Target: nucleoside deaminase from Virgibacillus halodenitrificans

Target sequence: MDFIERTIQLAKDNVSNGGRPFSCIITKGGQIIAERANQVAQTNDPTAHAETLAIRDACINLGTEHLTDCDIYILASPCPMCLGAIYYCSPQKVTYIVERDEYKTYYRDDRKYFELENFYDEISKPISERRLPMEKENHAHGLVPYQLWNEKNGTNQAN

Starting nanobody, numbered sequentially along the chain: QVKLEESGGGLVQAGRSLRLSCAASEHSSYILFLGWFRQAPGKERESVAVINIVTGRTSYADSVKGRFTISRDNAKKTLYLQMNSLKPEDTAVYYCAALGPYNRRVDSWGQGTQVTVSS

Predicted starting complex, target first:
């Protein structure tokens, strides 16, 4: 099966059904483990990107949080949220088809605190320079959950 | 397109056993699960047993757990349902199904095979 062509077809189908033009396929040994399209418009979930949905489905379908023997196909270069999700599941390869600069004349989705074409620049800034206000609030009990984790698990670390 | 053909249905006395078979004529890299569903007279179609063809993990409806076993012969691409200790309430049309990776949605159905359990 041509997974690149199928990735394109999934996104085309999603547009035909009123969704956004983004898709993701996850494979293991030539088997499709998960395939999803962007569902943000359909669900009002701003995190429902094709990559995040497909990663969740693949992990459920394989019974593991590690996708180390999987390949990921995505239509477009991932946003920072999806890139982070991809790193957390650690696939052996990611293939993408379209760069952000190539599709920006056809698709725009600017948010309050960033424009699509400069999202990575915004994320790269020091906290005090970002458009999104973000502050640390110190608290004497802030470490208690981590101390409890260490007591229950010792040196065995999740994530 | 996956083509599914069931066989092995029939009339059987309560307490006895029956084995259903489902031949898949083609395998698709899209199909992740195979399963058996059933529809009793006047009732909605329900899932009976499902197998993940990659992990081998199985799941069963509560009403058949411990009595029915789903299995697959990878070389023959044949799905089986071993039905032991049959009860009259197991009477239904049994369907083989092929499911994709999303939300266990059925991609393809077989034509069905009748199982009738007499008291």
């Amino acid at each position: 099966m041509d997974f690149i062509e199928r990735t394109i077809q999934l996104a085309k189908d999603n547009v035909s059904n009123g969704g956004r033009p983004f898709s993701c396929i996850i494979t293991k040994g030539g088997q499709i483990i998960a395939e999803r399209a962007n569902q943000v418009a359909q669900t009002n979930d701003p995190t429902a990107h094709a990559e995040t949905l497909a990663i969740r489905d693949a992990c459920i379908n394989l019974g593991t949080e590690h996708l180390t023997d999987c390949d990921i196909y995505i239509l477009a270069s991932p946003c920072p949220m999806c890139l982070g999700a991809i790193y957390y599941c650690s696939p052996q390869k990611v293939t993408y088809i379209v760069e952000r600069d190539e599709y920006k004349t056809y698709y725009r989705d600017d948010r309050k605190y960033f424009e699509l074409e400069n999202f990575y620049d915004e994320i790269s800034k020091p906290i005090s320079e970002r458009r999104l206000p973000m502050e640390k609030e110190n608290h004497a009990h802030g470490l208690v959950p981590y101390q409890l984790w260490n007591e229950k698990n010792g040196t065995n670390q999740a994530n | 397109q996956v083509k599914l053909e069931e066989s092995g249905g029939g009339l059987v006395q309560a307490g006895r056993s029956l084995r259903l078979s489902c031949a898949a004529s083609e395998h698709s890299s899209y199909i992740l699960f195979l399963g058996w569903f059933r529809q009793a007279p006047g009732k909605e179609r329900e899932s009976v047993a499902v197998i993940n063809i990659v992990t081998g993990r199985t799941s069963y409806a509560d009403s058949v757990k411990g009595r029915f076993t789903i299995s697959r012969d990878n070389a023959k691409k044949t799905l089986y349902l071993q039905m032991n200790s049959l009860k009259p309430e197991d009477t239904a049309v049994y369907y083989c199904a092929a499911l994709g990776p999303y939300n266990r949605r059925v991609d393809s159905w077989g034509q069905g095979t009748q199982v009738t359990v007499s008291s």

All structures and binding outcomes here are computed predictions, and none comes from an experiment.

## Variant 1: Y102T

The binder's Tyr102, in CDR3, rests against target Arg36. The Y102T variant looks like a better binder than the starting design in the prediction and becomes the running best. Thr102 keeps the Arg36 contact and adds a hydrogen bond to the backbone of target Glu35. Its short side chain probably holds a hydroxyl where the target's strand can use it.

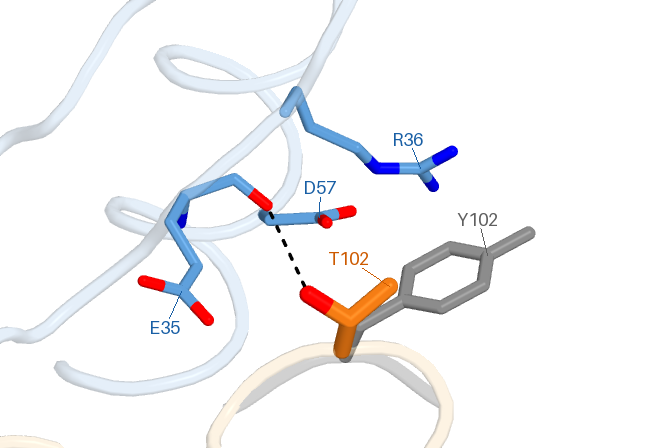
Y102T beside target Glu35, Arg36 and Asp57, with the old side chain gray, the new one orange and the target's residues blue. Only one of the repeated predictions is pictured each time, with dashes for its possible hydrogen bonds; some don't hold up in repeat predictions, and the text doesn't count them.

## Variant 2: S29G

The binder's Ser29, in CDR1, makes backbone hydrogen bonds with target Gln31 and Ile32. S29G seems to diminish predicted affinity, so Ser29 stays. Both bonds survive, leaving the loss unexplained by contacts. Glycine's flexibility may make the loop costlier to hold in place.

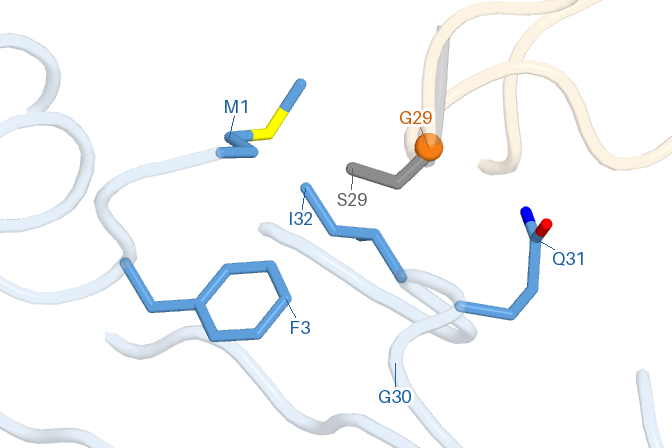
S29G near target Gly30, Gln31 and Ile32.

## Variant 3: T55W/T102Y

The binder's Thr55, in CDR2, lies against target Leu62, while Thr102 contacts target Glu35 and Arg36. Relative to the running best, T55W/T102Y is predicted to bind far worse, and it is dropped. The model cannot place it reliably. Since the starting design docks with Tyr102, the bulky tryptophan is the stronger suspect, though it is not tested alone.

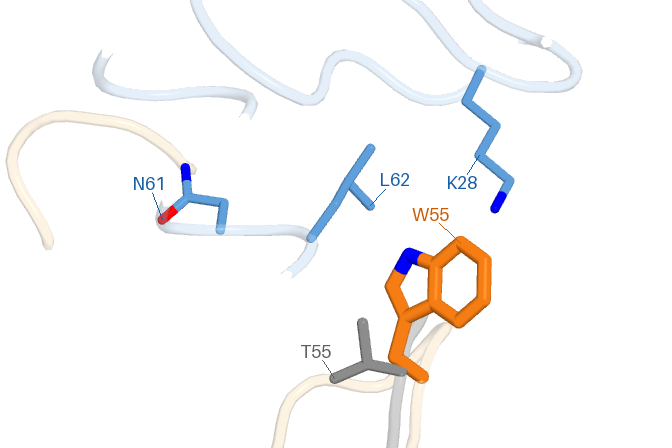
T55W near target Lys28, Asn61 and Leu62, with the variant laid onto the earlier design's pose.

## Variant 4: R57E

The binder's Arg57 only grazes target Ile60, Leu62 and Gly63. With R57E applied, predicted binding is maintained at about the same level, and the running best stands. Glu57 makes no lasting target contact. Charge appears to matter little beside these uncharged residues.

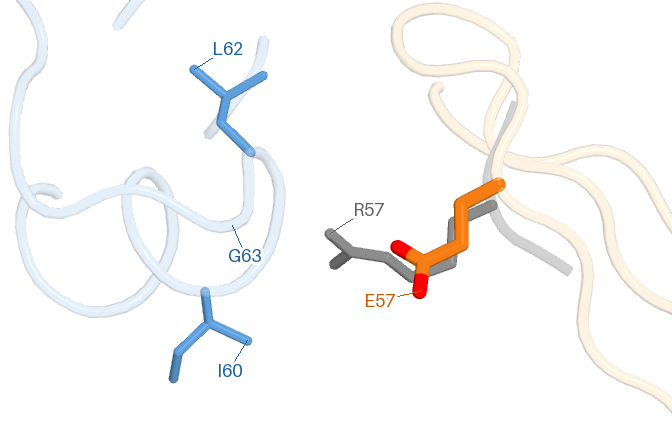
R57E near target Ile60, Leu62 and Gly63.

## Variant 5: N103R

The binder's Asn103 brushes target Arg36. Under N103R, predicted affinity hardly moves, and Asn103 is retained. The new arginine finds no stable partner. Elsewhere, binder Pro101 gains contact with target Ile32 while binder Thr102 loses its hydrogen bond to target Glu35, changes that may offset each other.

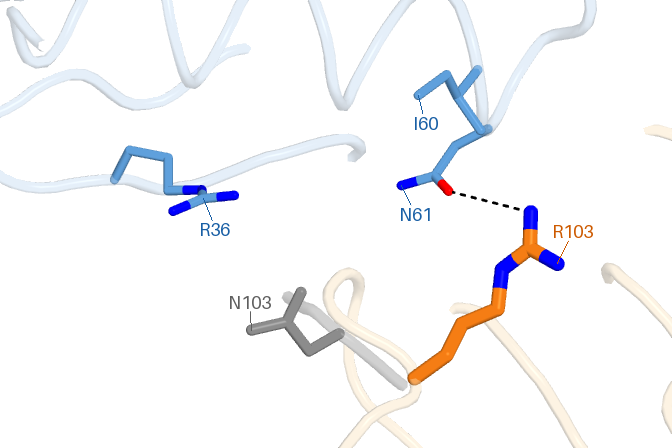
N103R near target Arg36, Ile60 and Asn61.

## Variant 6: Y30W/F33I

In the binder's CDR1, Tyr30 leans on target Arg6, and Phe33 lightly touches target Asn61. The Y30W/F33I variant looks like a much worse binder than the running best in the prediction and is set aside. No dependable docking emerges. A larger ring at 30 could crowd the target, or a branched side chain at 33 could distort the loop.

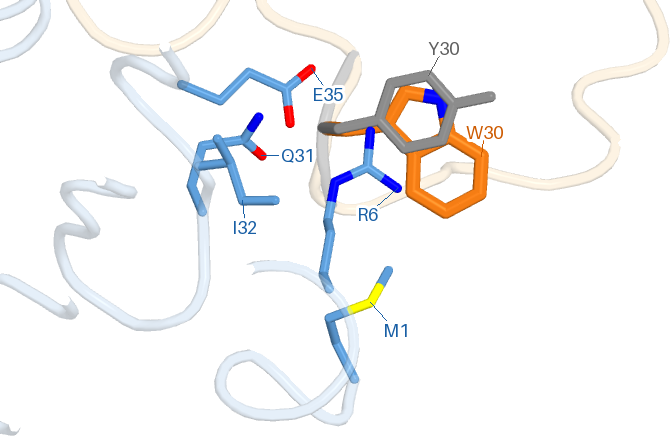
Y30W near target Arg6, Ile32 and Glu35.

## Variant 7: S29L/P101L

The binder's Ser29 bonds through its backbone to target Gln31 and Ile32. Binder Pro101 sits against target Ile33 and Ala34, with a backbone hydrogen bond to target Asn61. S29L/P101L seems to diminish predicted affinity sharply and is discarded. Its placement is uncertain. Losing the proline may loosen CDR3 where it bridges a target strand and helix, but Leu29 could also contribute.

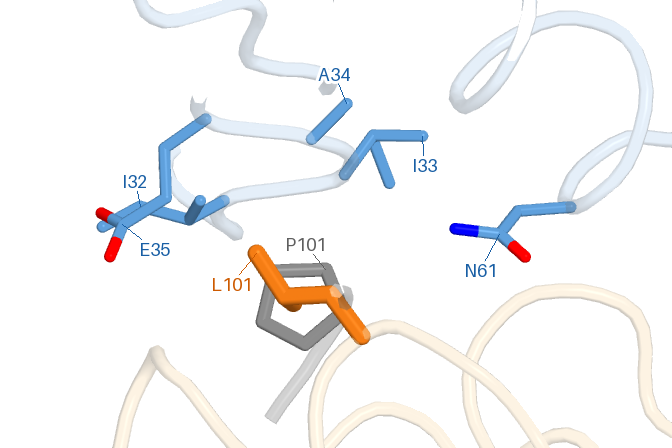
P101L near target Ile33, Ala34 and Asn61.

## Variant 8: S28D/Y30S

The binder's Ser28 grazes target Met1, and Tyr30 rests on target Arg6. Relative to the running best, S28D/Y30S is predicted to bind better, and both substitutions are carried forward. Asp28 still only grazes Met1, while Ser30 lightly touches target Met1, Arg6, Gln31 and Ile32. No strong new contact explains the gain. A smaller residue at 30 may let CDR1 settle more easily, but neither substitution is isolated.

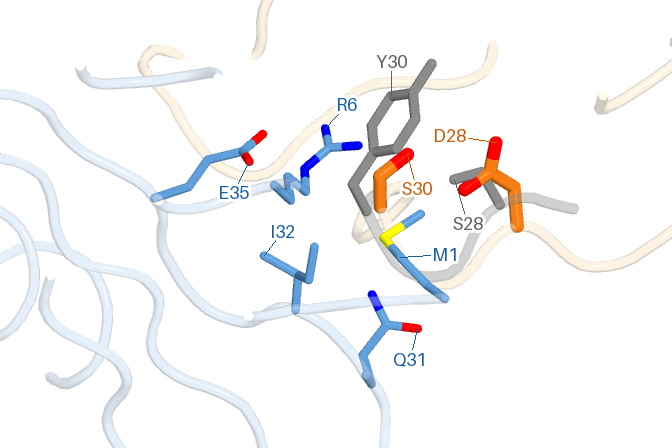
S28D/Y30S near target Met1, Arg6, Gln31 and Ile32.

## Variant 9: G56D

The binder's Gly56, in CDR2, has no persistent target contact. With G56D applied, binding is expected to be about the same, and Gly56 stays. Asp56 does not engage the target either, which likely explains why the added charge makes little difference.

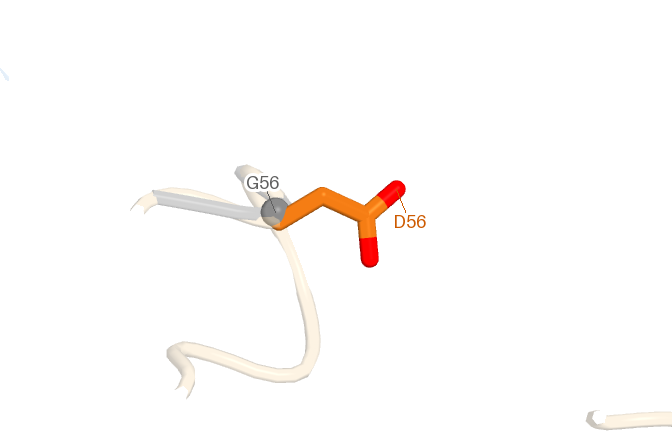
G56D, with no target residue close enough to be drawn.

## Variant 10: T102I

The binder's Thr102 hydrogen-bonds to the backbone of target Glu35 and touches target Arg36. Under T102I, predicted affinity moves downward, so threonine is kept. Ile102 preserves the Arg36 contact but loses the hydrogen bond. Both side chains are beta-branched, which suggests that threonine's advantage lies in its hydroxyl.

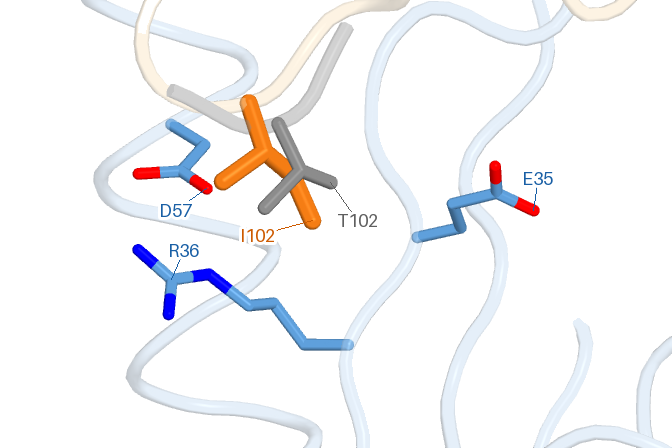
T102I beside target Glu35, Arg36 and Asp57.

## Variant 11: S29G/S30D

The binder's Ser29 makes backbone bonds with target Gln31 and Ile32, and Ser30 skims those residues along with target Met1 and Arg6. The S29G/S30D variant looks like a worse binder than the running best in the prediction and is not kept. Gly29 retains the bonds, while Asp30 contacts Met1 and forms a salt bridge with Arg6. S29G is unfavorable alone, so its cost may outweigh any benefit from the charge pair.

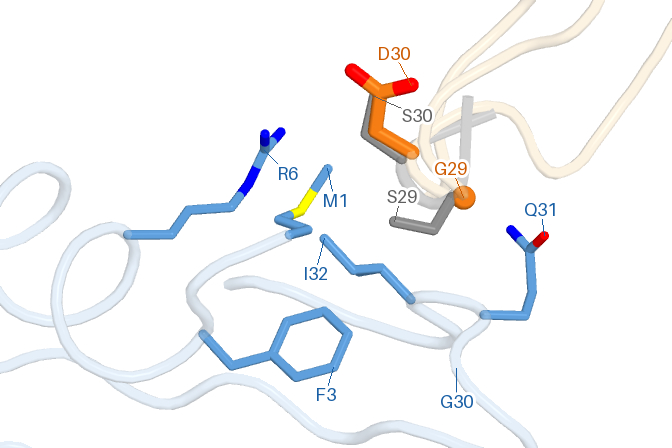
S29G/S30D near target Met1, Arg6, Gln31 and Ile32.

## Variant 12: S29P/L99M

The binder's Ser29 holds target Gln31 and Ile32 through backbone bonds, whereas Leu99, in CDR3, has no regular target contact. S29P/L99M seems to enhance predicted affinity and becomes the running best. Pro29 keeps both bonds and adds contact with target Met1, while Met99 stays clear of the target. Proline may stiffen the loop in its bound shape, which would fit the loss seen with glycine, though an indirect effect of Met99 cannot be excluded.

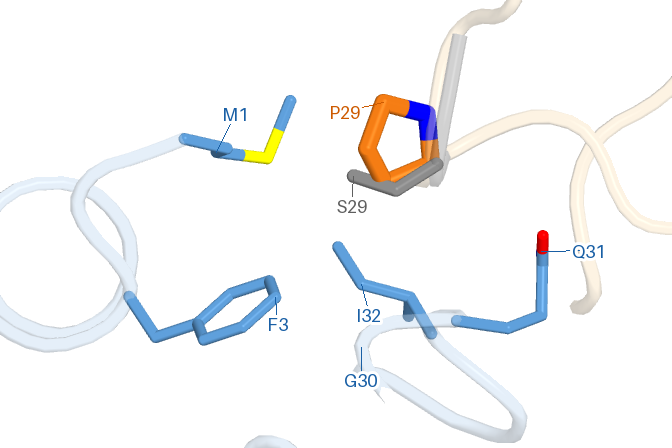
S29P near target Met1, Gln31 and Ile32.

## Variant 13: L32I

The binder's Leu32 lies against target Ile33 and Asn61. Relative to the running best, L32I is predicted to bind worse, and leucine stays. The isoleucine keeps the Asn61 contact but loses target Ile33, although binder Ser30 now rests on target Ile32. Branching closer to the backbone likely spoils the fit to this hydrophobic spot.

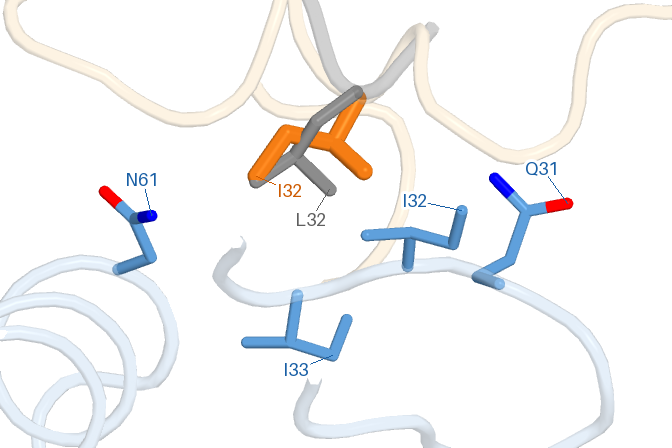
L32I near target Ile32, Ile33 and Asn61.

## Variant 14: P29S/P101Y

The binder's Pro29 contacts target Met1, Gln31 and Ile32. Binder Pro101 nestles against target Ile33, Ala34 and Glu35, with its backbone bonded to target Asn61. With P29S/P101Y applied, predicted binding is much reduced, and both prolines are retained. The model settles on no trustworthy arrangement. Earlier designs dock with Ser29, so suspicion falls mainly on Tyr101, which may be too large for this site.

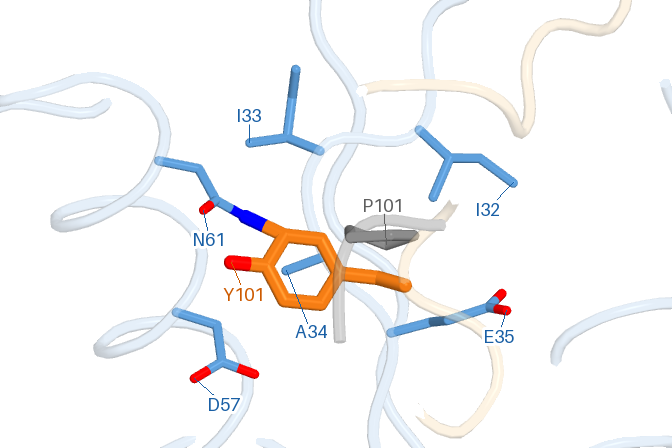
P101Y near target Ile33, Ala34, Glu35 and Asn61.

## Variant 15: T102K

The binder's Thr102 bonds to the backbone of target Glu35 and lies beside target Arg36. Under T102K, predicted affinity moves downward, and the running best is unchanged. Lys102 still touches Arg36 but gives up the hydrogen bond and brings two positive charges together. Both effects probably count against it.

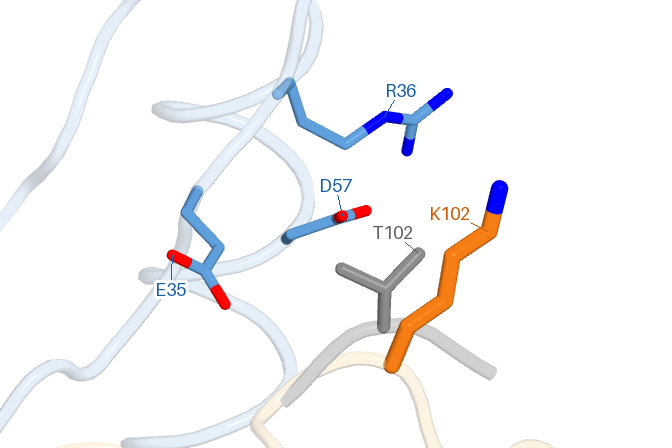
T102K beside target Glu35, Arg36 and Asp57.

## Variant 16: F33L/I53L

The binder's Phe33 rests on target Asn61, and Ile53, in CDR2, brushes target Gln31. The F33L/I53L variant looks like a far worse binder than the running best in the prediction and is dropped. Neither leucine keeps a consistent target contact. Binder Leu32 also loses its contact with target Ile33, and binder Thr102 no longer rests on target Arg36. This spread suggests that one or both original residues support the surrounding loops.

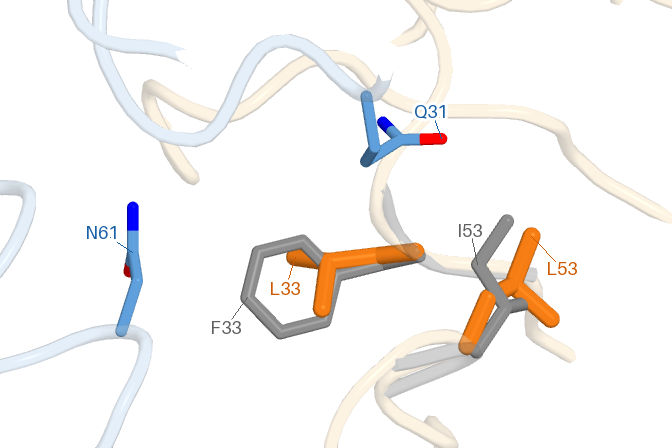
F33L/I53L near target Gln31 and Asn61.

## Variant 17: I31A/L32N

The binder's Ile31 makes a backbone hydrogen bond to target Gln31, and Leu32 touches target Ile33 and Asn61. I31A/L32N seems to diminish predicted affinity greatly and is not carried forward. Its position on the target is unresolved. Polar asparagine likely suits target Ile33 poorly, and alanine may give CDR1 less support, but their effects cannot be separated.

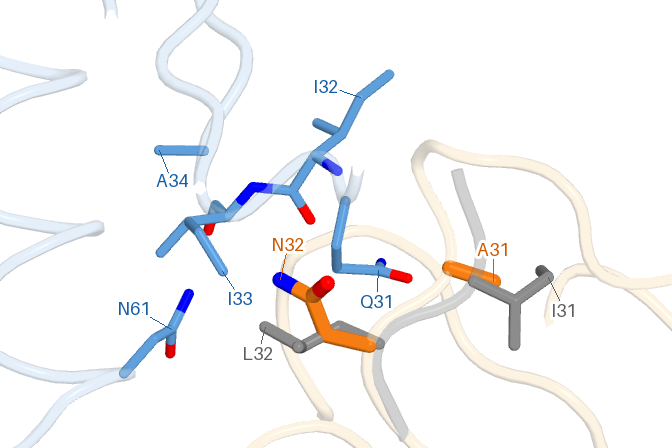
I31A/L32N near target Gln31, Ile33 and Asn61, with the variant laid onto the earlier design's pose.

## Variant 18: P29S/S30Y

The binder's Pro29 touches target Met1 and bonds to target Gln31 and Ile32, while Ser30 skims these three and target Arg6. Relative to the running best, P29S/S30Y is expected to bind worse, so neither substitution is kept. Ser29 preserves the backbone bonds but loses Met1. Tyr30 lies against target Arg6 and Glu35, and binder Leu32 gains contact with target Gln31. The added contacts may not compensate for a looser or more crowded loop.

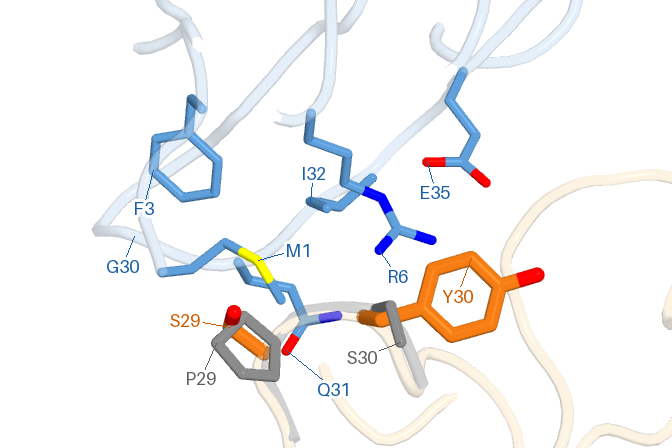
P29S/S30Y near target Met1, Arg6, Gln31, Ile32 and Glu35.

## The final design

The best design overall is variant 12, which carries S28D/S29P/Y30S/L99M/Y102T. It is predicted to bind far better than the starting nanobody, with moderate confidence in the modelled interface.

Final sequence: QVKLEESGGGLVQAGRSLRLSCAASEHDPSILFLGWFRQAPGKERESVAVINIVTGRTSYADSVKGRFTISRDNAKKTLYLQMNSLKPEDTAVYYCAAMGPTNRRVDSWGQGTQVTVSS

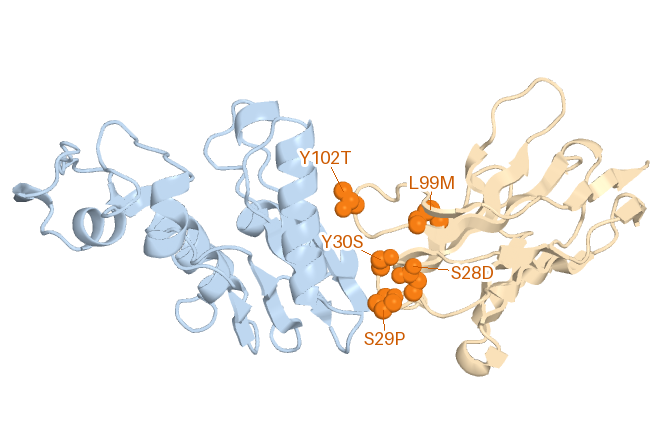
The whole final complex, with the target pale blue, the binder pale orange and the side chains that differ from the start as orange spheres.

## What this target wants from a binder

The modelled interface centers on the target's strand from Gln31 to Arg36 and its helix residues Asn61 and Leu62. In the binder's CDR1, the predictions favor backbone hydrogen bonds from positions 29 and 31, with leucine at 32 reaching target Ile33 and phenylalanine at 33 against target Asn61. Proline at 29 and a small serine at 30 are favored too, although each arrives with a second substitution.

In CDR3, the predictions favor a compact proline at 101 and threonine at 102, whose hydroxyl can reach the backbone of target Glu35. In CDR2, Asn52 bonds to the backbone of target Asn61, Val54 touches target Gln31, and Thr55 meets target Leu62. The first two are never varied. Added or reversed charge at binder positions 56, 57 and 103 has little predicted effect.

The predictions disfavor glycine at binder position 29, isoleucine at 32, and tyrosine, isoleucine or lysine at 102. On the weaker evidence of paired substitutions, they also argue against replacing Pro101 or Phe33, putting a polar residue at 32, or placing a large aromatic at 30 or 55.